The target is elongation factor 1-beta from a Candidatus Woesearchaeota archaeon.

Target sequence: MGFAVVTLKVMPSSPDTNLEELEIKVKEEITKFAGDGETKTEIKPVAFGLNSLNIIFVMDETKGSPDPVAEIVDKFEEVNSAEISDVRRALG

Starting nanobody (both chains numbered sequentially): QVQLQESGGGLVQAGGSLRLSCVASGRTSDDMLTVWFRQAPGKERKFVAAIYEEIGGYAESVKGRFTISRDNAKNTVHLQMNSLKPEDTAVYYCHSYDFATEENYWGKGTQVTVSS

Modelled complex:
Amino acid sequence: MGFAVVTLKVMPSSPDTNLEELEIKVKEEITKFAGDGETKTEIKPVAFGLNSLNIIFVMDETKGSPDPVAEIVDKFEEVNSAEISDVRRALG
Amino acid sequence: QVQLQESGGGLVQAGGSLRLSCVASGRTSDDMLTVWFRQAPGKERKFVAAIYEEIGGYAESVKGRFTISRDNAKNTVHLQMNSLKPEDTAVYYCHSYDFATEENYWGKGTQVTVSS
């Protein structure tokens, strides 16, 4: 019955990383976990020409923790790190 | 206080389309998650679709057929239902959670009946 709005923060390994291609790969992992749906992507500058890729999605909490999605994405060669940076739970 | 009103239900033949609306009135925030649920007679209420801003999610049974959207100017969430099947027959309810106030709101429901 609970739902959450989840942000997956992805730090690319290089300023030269193709963020459009990376976004597609990350969304595929999100879809495997949370199912089909529209996401929101925000590209945020962090430092030294590097941008973070932030993808926001909605999930049914009965599917469990989103942490495994971050763990899978964290292992991509073009990814320096990936983490669940925000979870907003809609309780009731 | 926020009040929700569903509309757009009715009788439709299989393969047809309906567009449901959930209108929020009263004091509203921009920080709401809205979920459509449905309940067939004698069954538990089931998730259909959810939206937060332009971010949406769908139950497996409706993916590719239903689209959820938000019109913030009208404080309205829509559920576009295409390729309807008899198993989509239910009362459809909208539910909103306001992250700013941590309050929950429910509509009274709208009947959708899909004939074969």

All structures and binding outcomes here are computed predictions; none has been measured.

## Val35Ser

Val35, in the binder's CDR1, rests against Phe3 on a target strand. Changing it to serine brings a large predicted impairment of binding. Ser35 makes no lasting contact, and several CDR2 contacts with target Glu38 and Lys40 lapse, although binder Gly56 gains a hydrogen bond. A small polar group is probably poor cover for an aromatic ring.

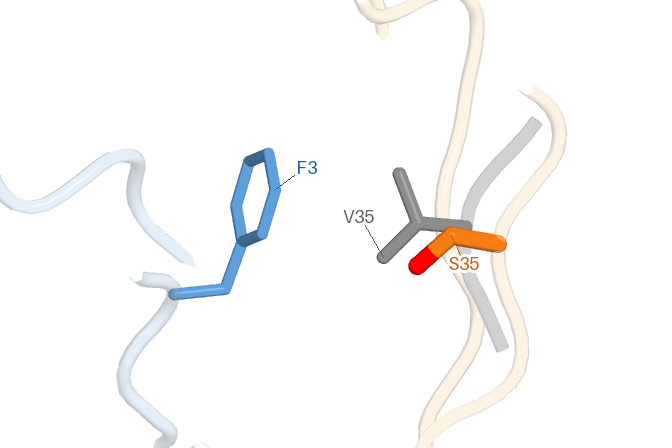
Val35Ser beside target Phe3, with the old side chain gray, the new one orange and the target blue. Dashes in these pictures mark polar contacts in a single prediction; the text goes by what most predictions agree on, which may be fewer bonds.

## Ile55Val

Ile55, in CDR2, lies against target Thr39, Lys40, Ile56, Phe57 and Val58. In the model, valine appears to boost binding, and this mutant becomes the parent. The contacts are the same and do not explain the gain; perhaps a tight site suits the shorter branched side chain.

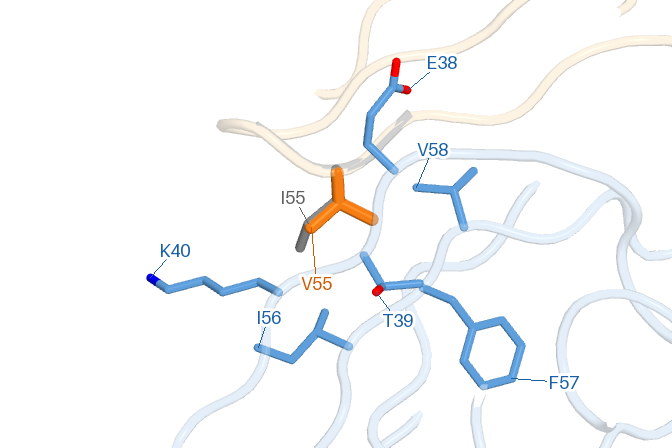
Ile55Val among target Thr39, Lys40, Ile56, Phe57 and Val58.

## Val55Trp

The binder's Val55 occupies that same site on the target strands. Tryptophan renders the binder far less potent in prediction. No reliable bound arrangement emerges, so contacts cannot be assigned, but the indole is plausibly too large.

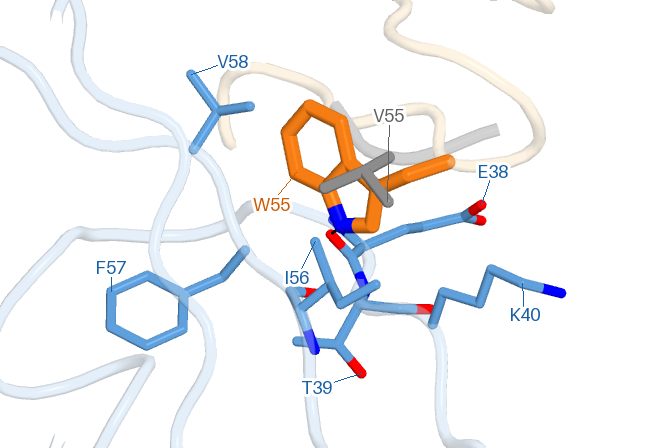
Val55Trp with target residues 38–40 and 56–58.

## Tyr58Leu

Tyr58, in CDR2, lies along target Gly37 and Glu38, hydrogen-bonds to Glu38 and pairs its backbone with that of Asp36. For Tyr58Leu, we would expect weaker binding than the parent's. Only the backbone bond survives, suggesting that leucine covers this target loop less well than a flat ring.

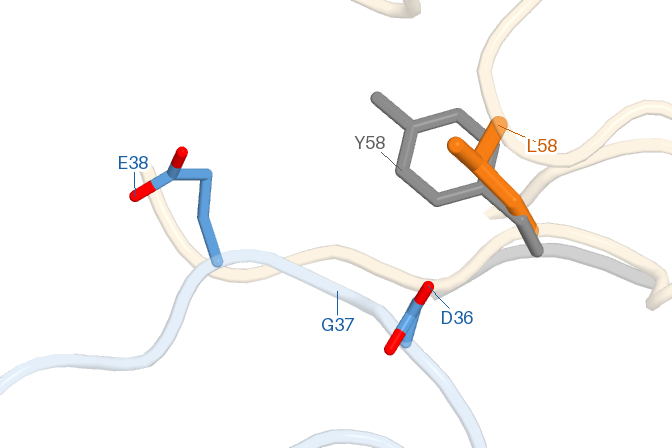
Tyr58Leu beside target Asp36, Gly37 and Glu38.

## Gly56Ser

Gly56, in CDR2, forms a backbone hydrogen bond with target Glu38. The prediction places Gly56Ser above the parent, and it is carried forward. Serine keeps that bond and adds another to the Glu38 backbone. This may outweigh the losses: binder Leu33 leaves target Val58, and binder Tyr58 releases Glu38.

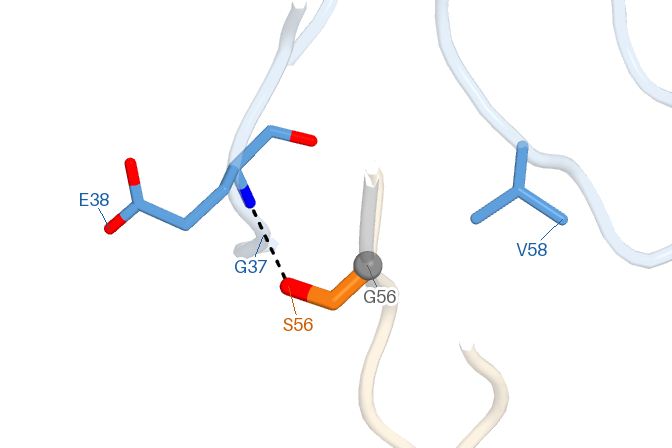
Gly56Ser near target Gly37, Glu38 and Val58.

## Gly57Asp

Gly57, in CDR2, only grazes target Asp36, Gly37 and Val58. With aspartate here, predicted binding is impaired. Asp57 reaches target Val58, and binder Leu33 and Ala50 gain contacts, but binder Tyr58 loses its backbone bond to Asp36. A carboxylate is probably unwelcome on a nonpolar patch flanked by the target's Asp36 and Asp60.

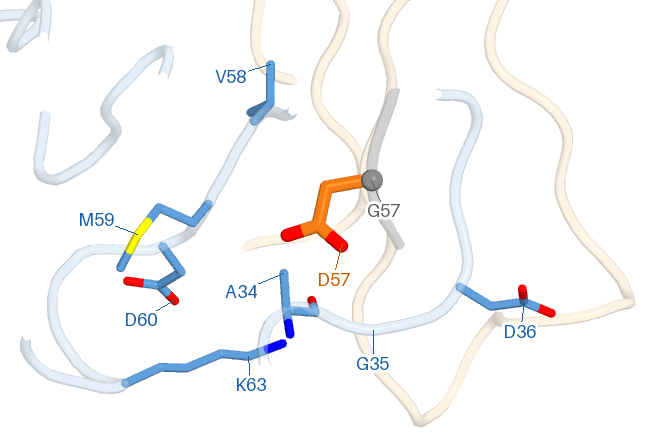
Gly57Asp near target Asp36, Val58, Met59 and Asp60.

## Ser56His

The binder's Ser56 makes two hydrogen bonds to the backbone of target Glu38. Histidine appears to compromise modelled binding severely. It keeps both bonds and leans on Glu38, while binder Tyr58 comes away from target Gly37. The ring may crowd the loop, though the contacts hardly account for so large a drop.

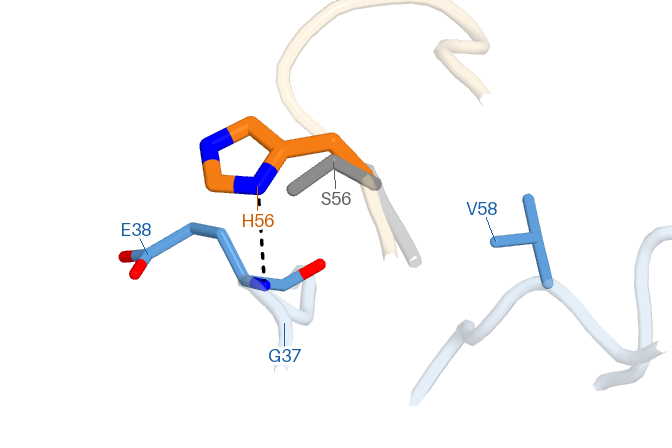
Ser56His beside target Gly37, Glu38 and Val58.

## Gly57Tyr

The binder's Gly57 has only glancing contact with target Asp36, Gly37 and Val58. Tyrosine is predicted to make the binder much less potent. Tyr57 reaches target Phe3, Val58 and Asp60, and binder Leu33 regains Val58, but binder Glu60 approaches the like-charged target Asp36. Despite the added contacts, the long, rigid ring may fit poorly.

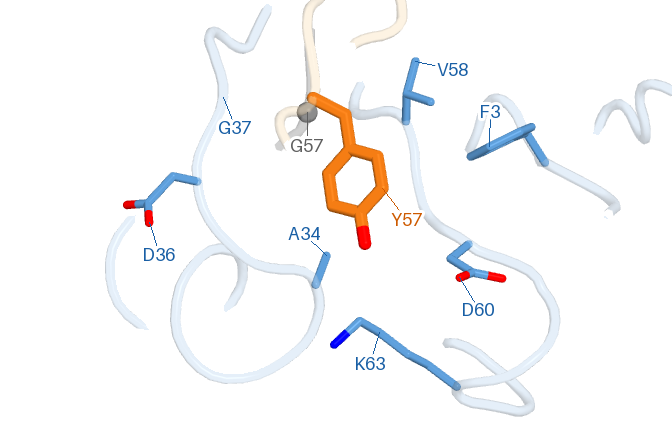
Gly57Tyr near target Phe3, Asp36, Val58 and Asp60.

## Tyr52Ile

Tyr52, in CDR2, touches target Val5 and hydrogen-bonds to Arg88. For Tyr52Ile, expected binding is on par with the parent, which is retained. Isoleucine keeps the Val5 contact without the hydrogen bond, and binder Val55 slips off target Thr39. Nonpolar contact with Val5 may be all this position needs.

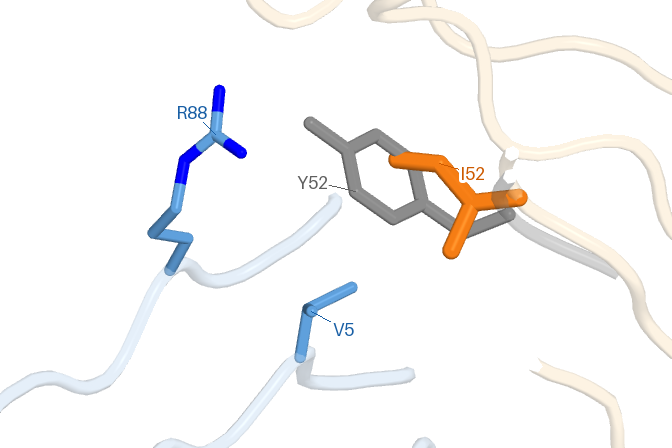
Tyr52Ile with target Val5 and Arg88.

## Val55Asn

The binder's Val55 nestles among target Thr39, Lys40 and residues 56–58. Asparagine puts predicted binding far below the parent's. It hydrogen-bonds to the Lys40 backbone but otherwise touches only Ile56, while binder Ala50 gains target Phe3. One polar bond apparently cannot repay the lost nonpolar packing.

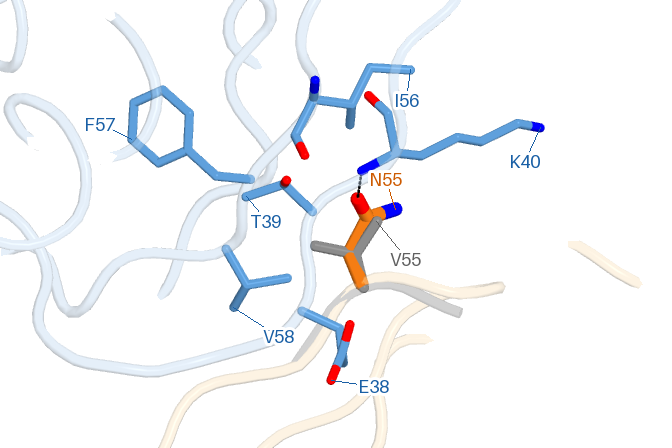
Val55Asn among target Thr39, Lys40, Ile56, Phe57 and Val58.

## Gly57Leu

Lacking a side chain, the binder's Gly57 merely brushes target Asp36, Gly37 and Val58. Leucine brings a predicted enhancement, and this mutant becomes the parent. Leu57 settles against target Phe3, Gly35, Val58 and Met59. Binder Leu33 regains Val58 and binder Glu60 nears Asp36, but both also happen with tyrosine, so neither explains the difference. A flexible, nonpolar side chain of moderate size probably fits where a charge or a ring does not.

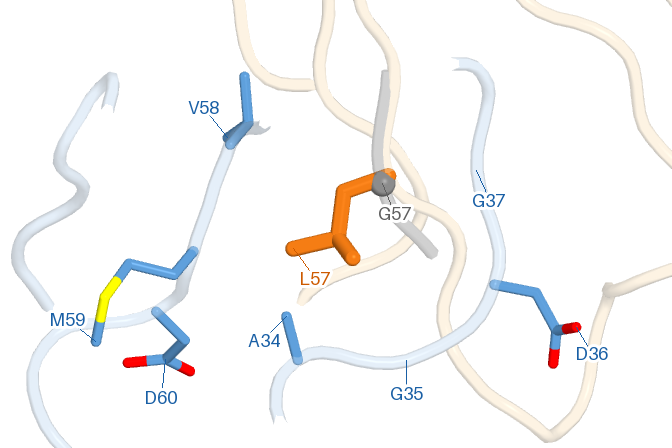
Gly57Leu near target Gly35, Val58 and Met59.

## Ser56His beside Leu57

In the new parent, Ser56 still bonds twice to the backbone of target Glu38. Histidine appears to compromise predicted binding here too, though less severely. His56 lies against Glu38 but keeps only the backbone-to-backbone bond, and binder Tyr58 again leaves target Gly37. Both histidine mutants suggest that bulk here disturbs the neighboring tyrosine.

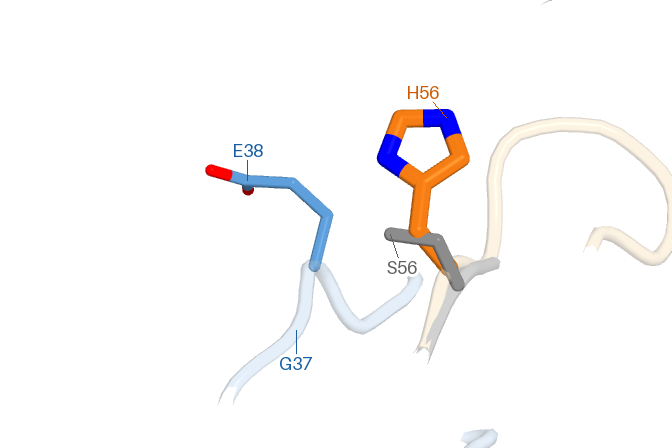
Ser56His beside target Gly37 and Glu38.

## Asn104His

Asn104, in CDR3, hydrogen-bonds to the backbone of Leu91 near the target's C-terminus. Histidine leaves the binder about as potent in prediction and is not adopted. It makes the same bond, so either polar side chain seems to serve.

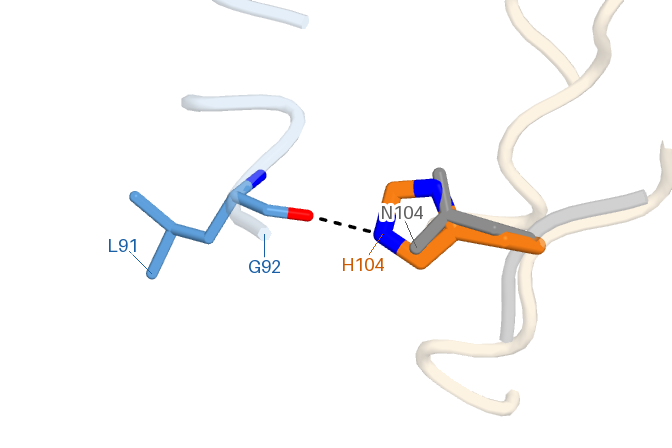
Asn104His with target Leu91 and Gly92.

## Val55Trp beside Ser56 and Leu57

The binder's Val55 retains its contacts with target Thr39, Lys40 and residues 56–58. With tryptophan, we would expect far weaker binding than the parent's. Again no trustworthy complex is predicted, suggesting that the altered neighbors make no room for an indole.

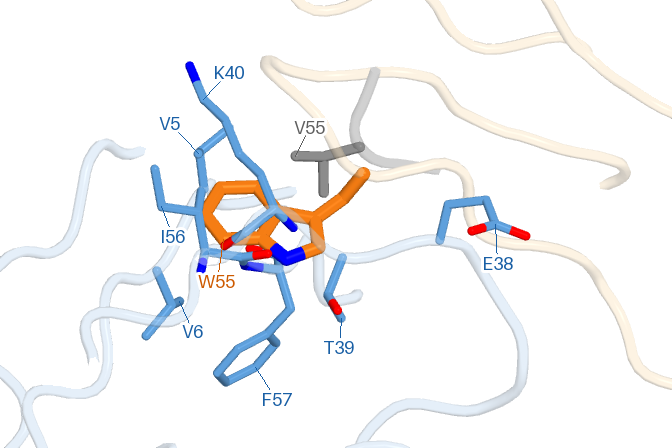
Val55Trp laid onto the earlier design's pose, near target Val5, Thr39, Lys40, Ile56 and Phe57.

## Tyr52Phe

The binder's Tyr52 meets target Val5 and hydrogen-bonds to Arg88. The prediction places Tyr52Phe level with the parent, which stays. Removing the hydroxyl removes the bond but preserves the Val5 contact. As with isoleucine, the bond seems dispensable, perhaps because water can replace it.

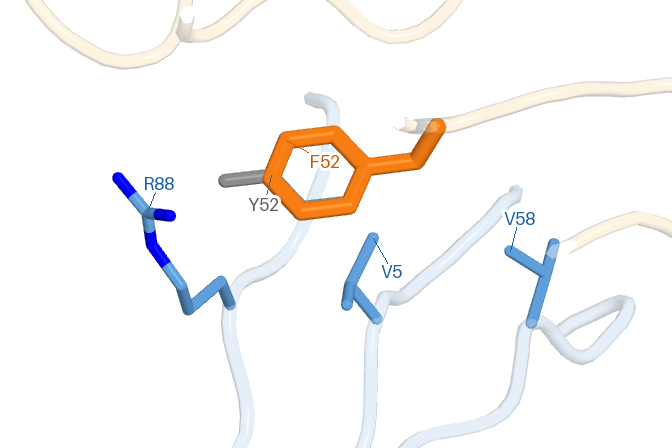
Tyr52Phe near target Val5, Val58 and Arg88.

## Glu54Ala

Glu54, in CDR2, rests against target Lys40, whose salt bridge is with binder Glu53. Alanine has no clear net effect on predicted binding, and the parent is kept. Ala54 loses Lys40 and only skims target Glu38, so the glutamate probably contributes little.

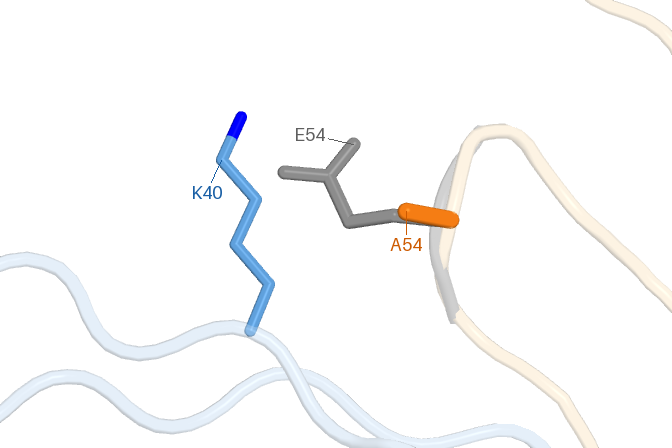
Glu54Ala beside target Lys40.

## The final design and the target's preferences

The best design is Ile55Val/Gly56Ser/Gly57Leu. It is predicted to bind far better than the starting nanobody, through a confidently modelled interface.

Final sequence: QVQLQESGGGLVQAGGSLRLSCVASGRTSDDMLTVWFRQAPGKERKFVAAIYEEVSLYAESVKGRFTISRDNAKNTVHLQMNSLKPEDTAVYYCHSYDFATEENYWGKGTQVTVSS

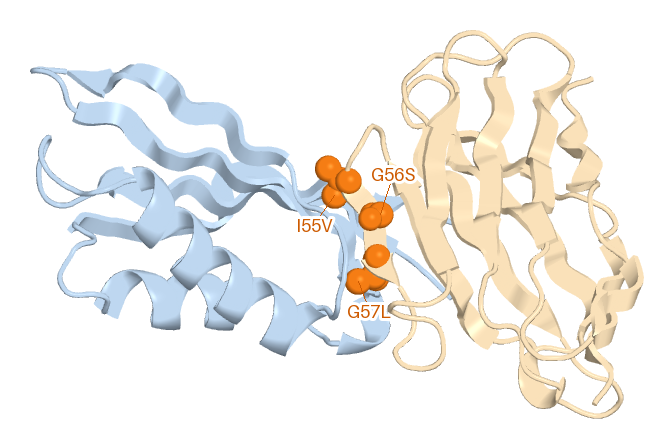
The final complex, with the target pale blue, the binder pale orange and side chains that differ from the start as orange spheres.

The predictions favor close nonpolar cover of target Phe3 and Val58, with CDR2 hydrogen-bonded along the Asp36–Glu38 loop. On the binder, that means valine at 35, a compact branched hydrophobe at 55, a small hydrogen-bonding serine at 56, leucine at 57 and tyrosine rather than leucine at 58. They disfavor serine at 35, tryptophan or asparagine at 55, histidine at 56, and aspartate or tyrosine at 57.

Binder positions 52, 54 and 104 tolerate the replacements tried. Other modelled contacts remain untested: binder Leu33, Phe37 and Phe47 around target Phe3, Tyr97 and Phe99 on the target's C-terminal segment, and salt bridges from binder Asp31, Glu53 and Lys63 to target Arg88, Lys40 and Asp36, respectively.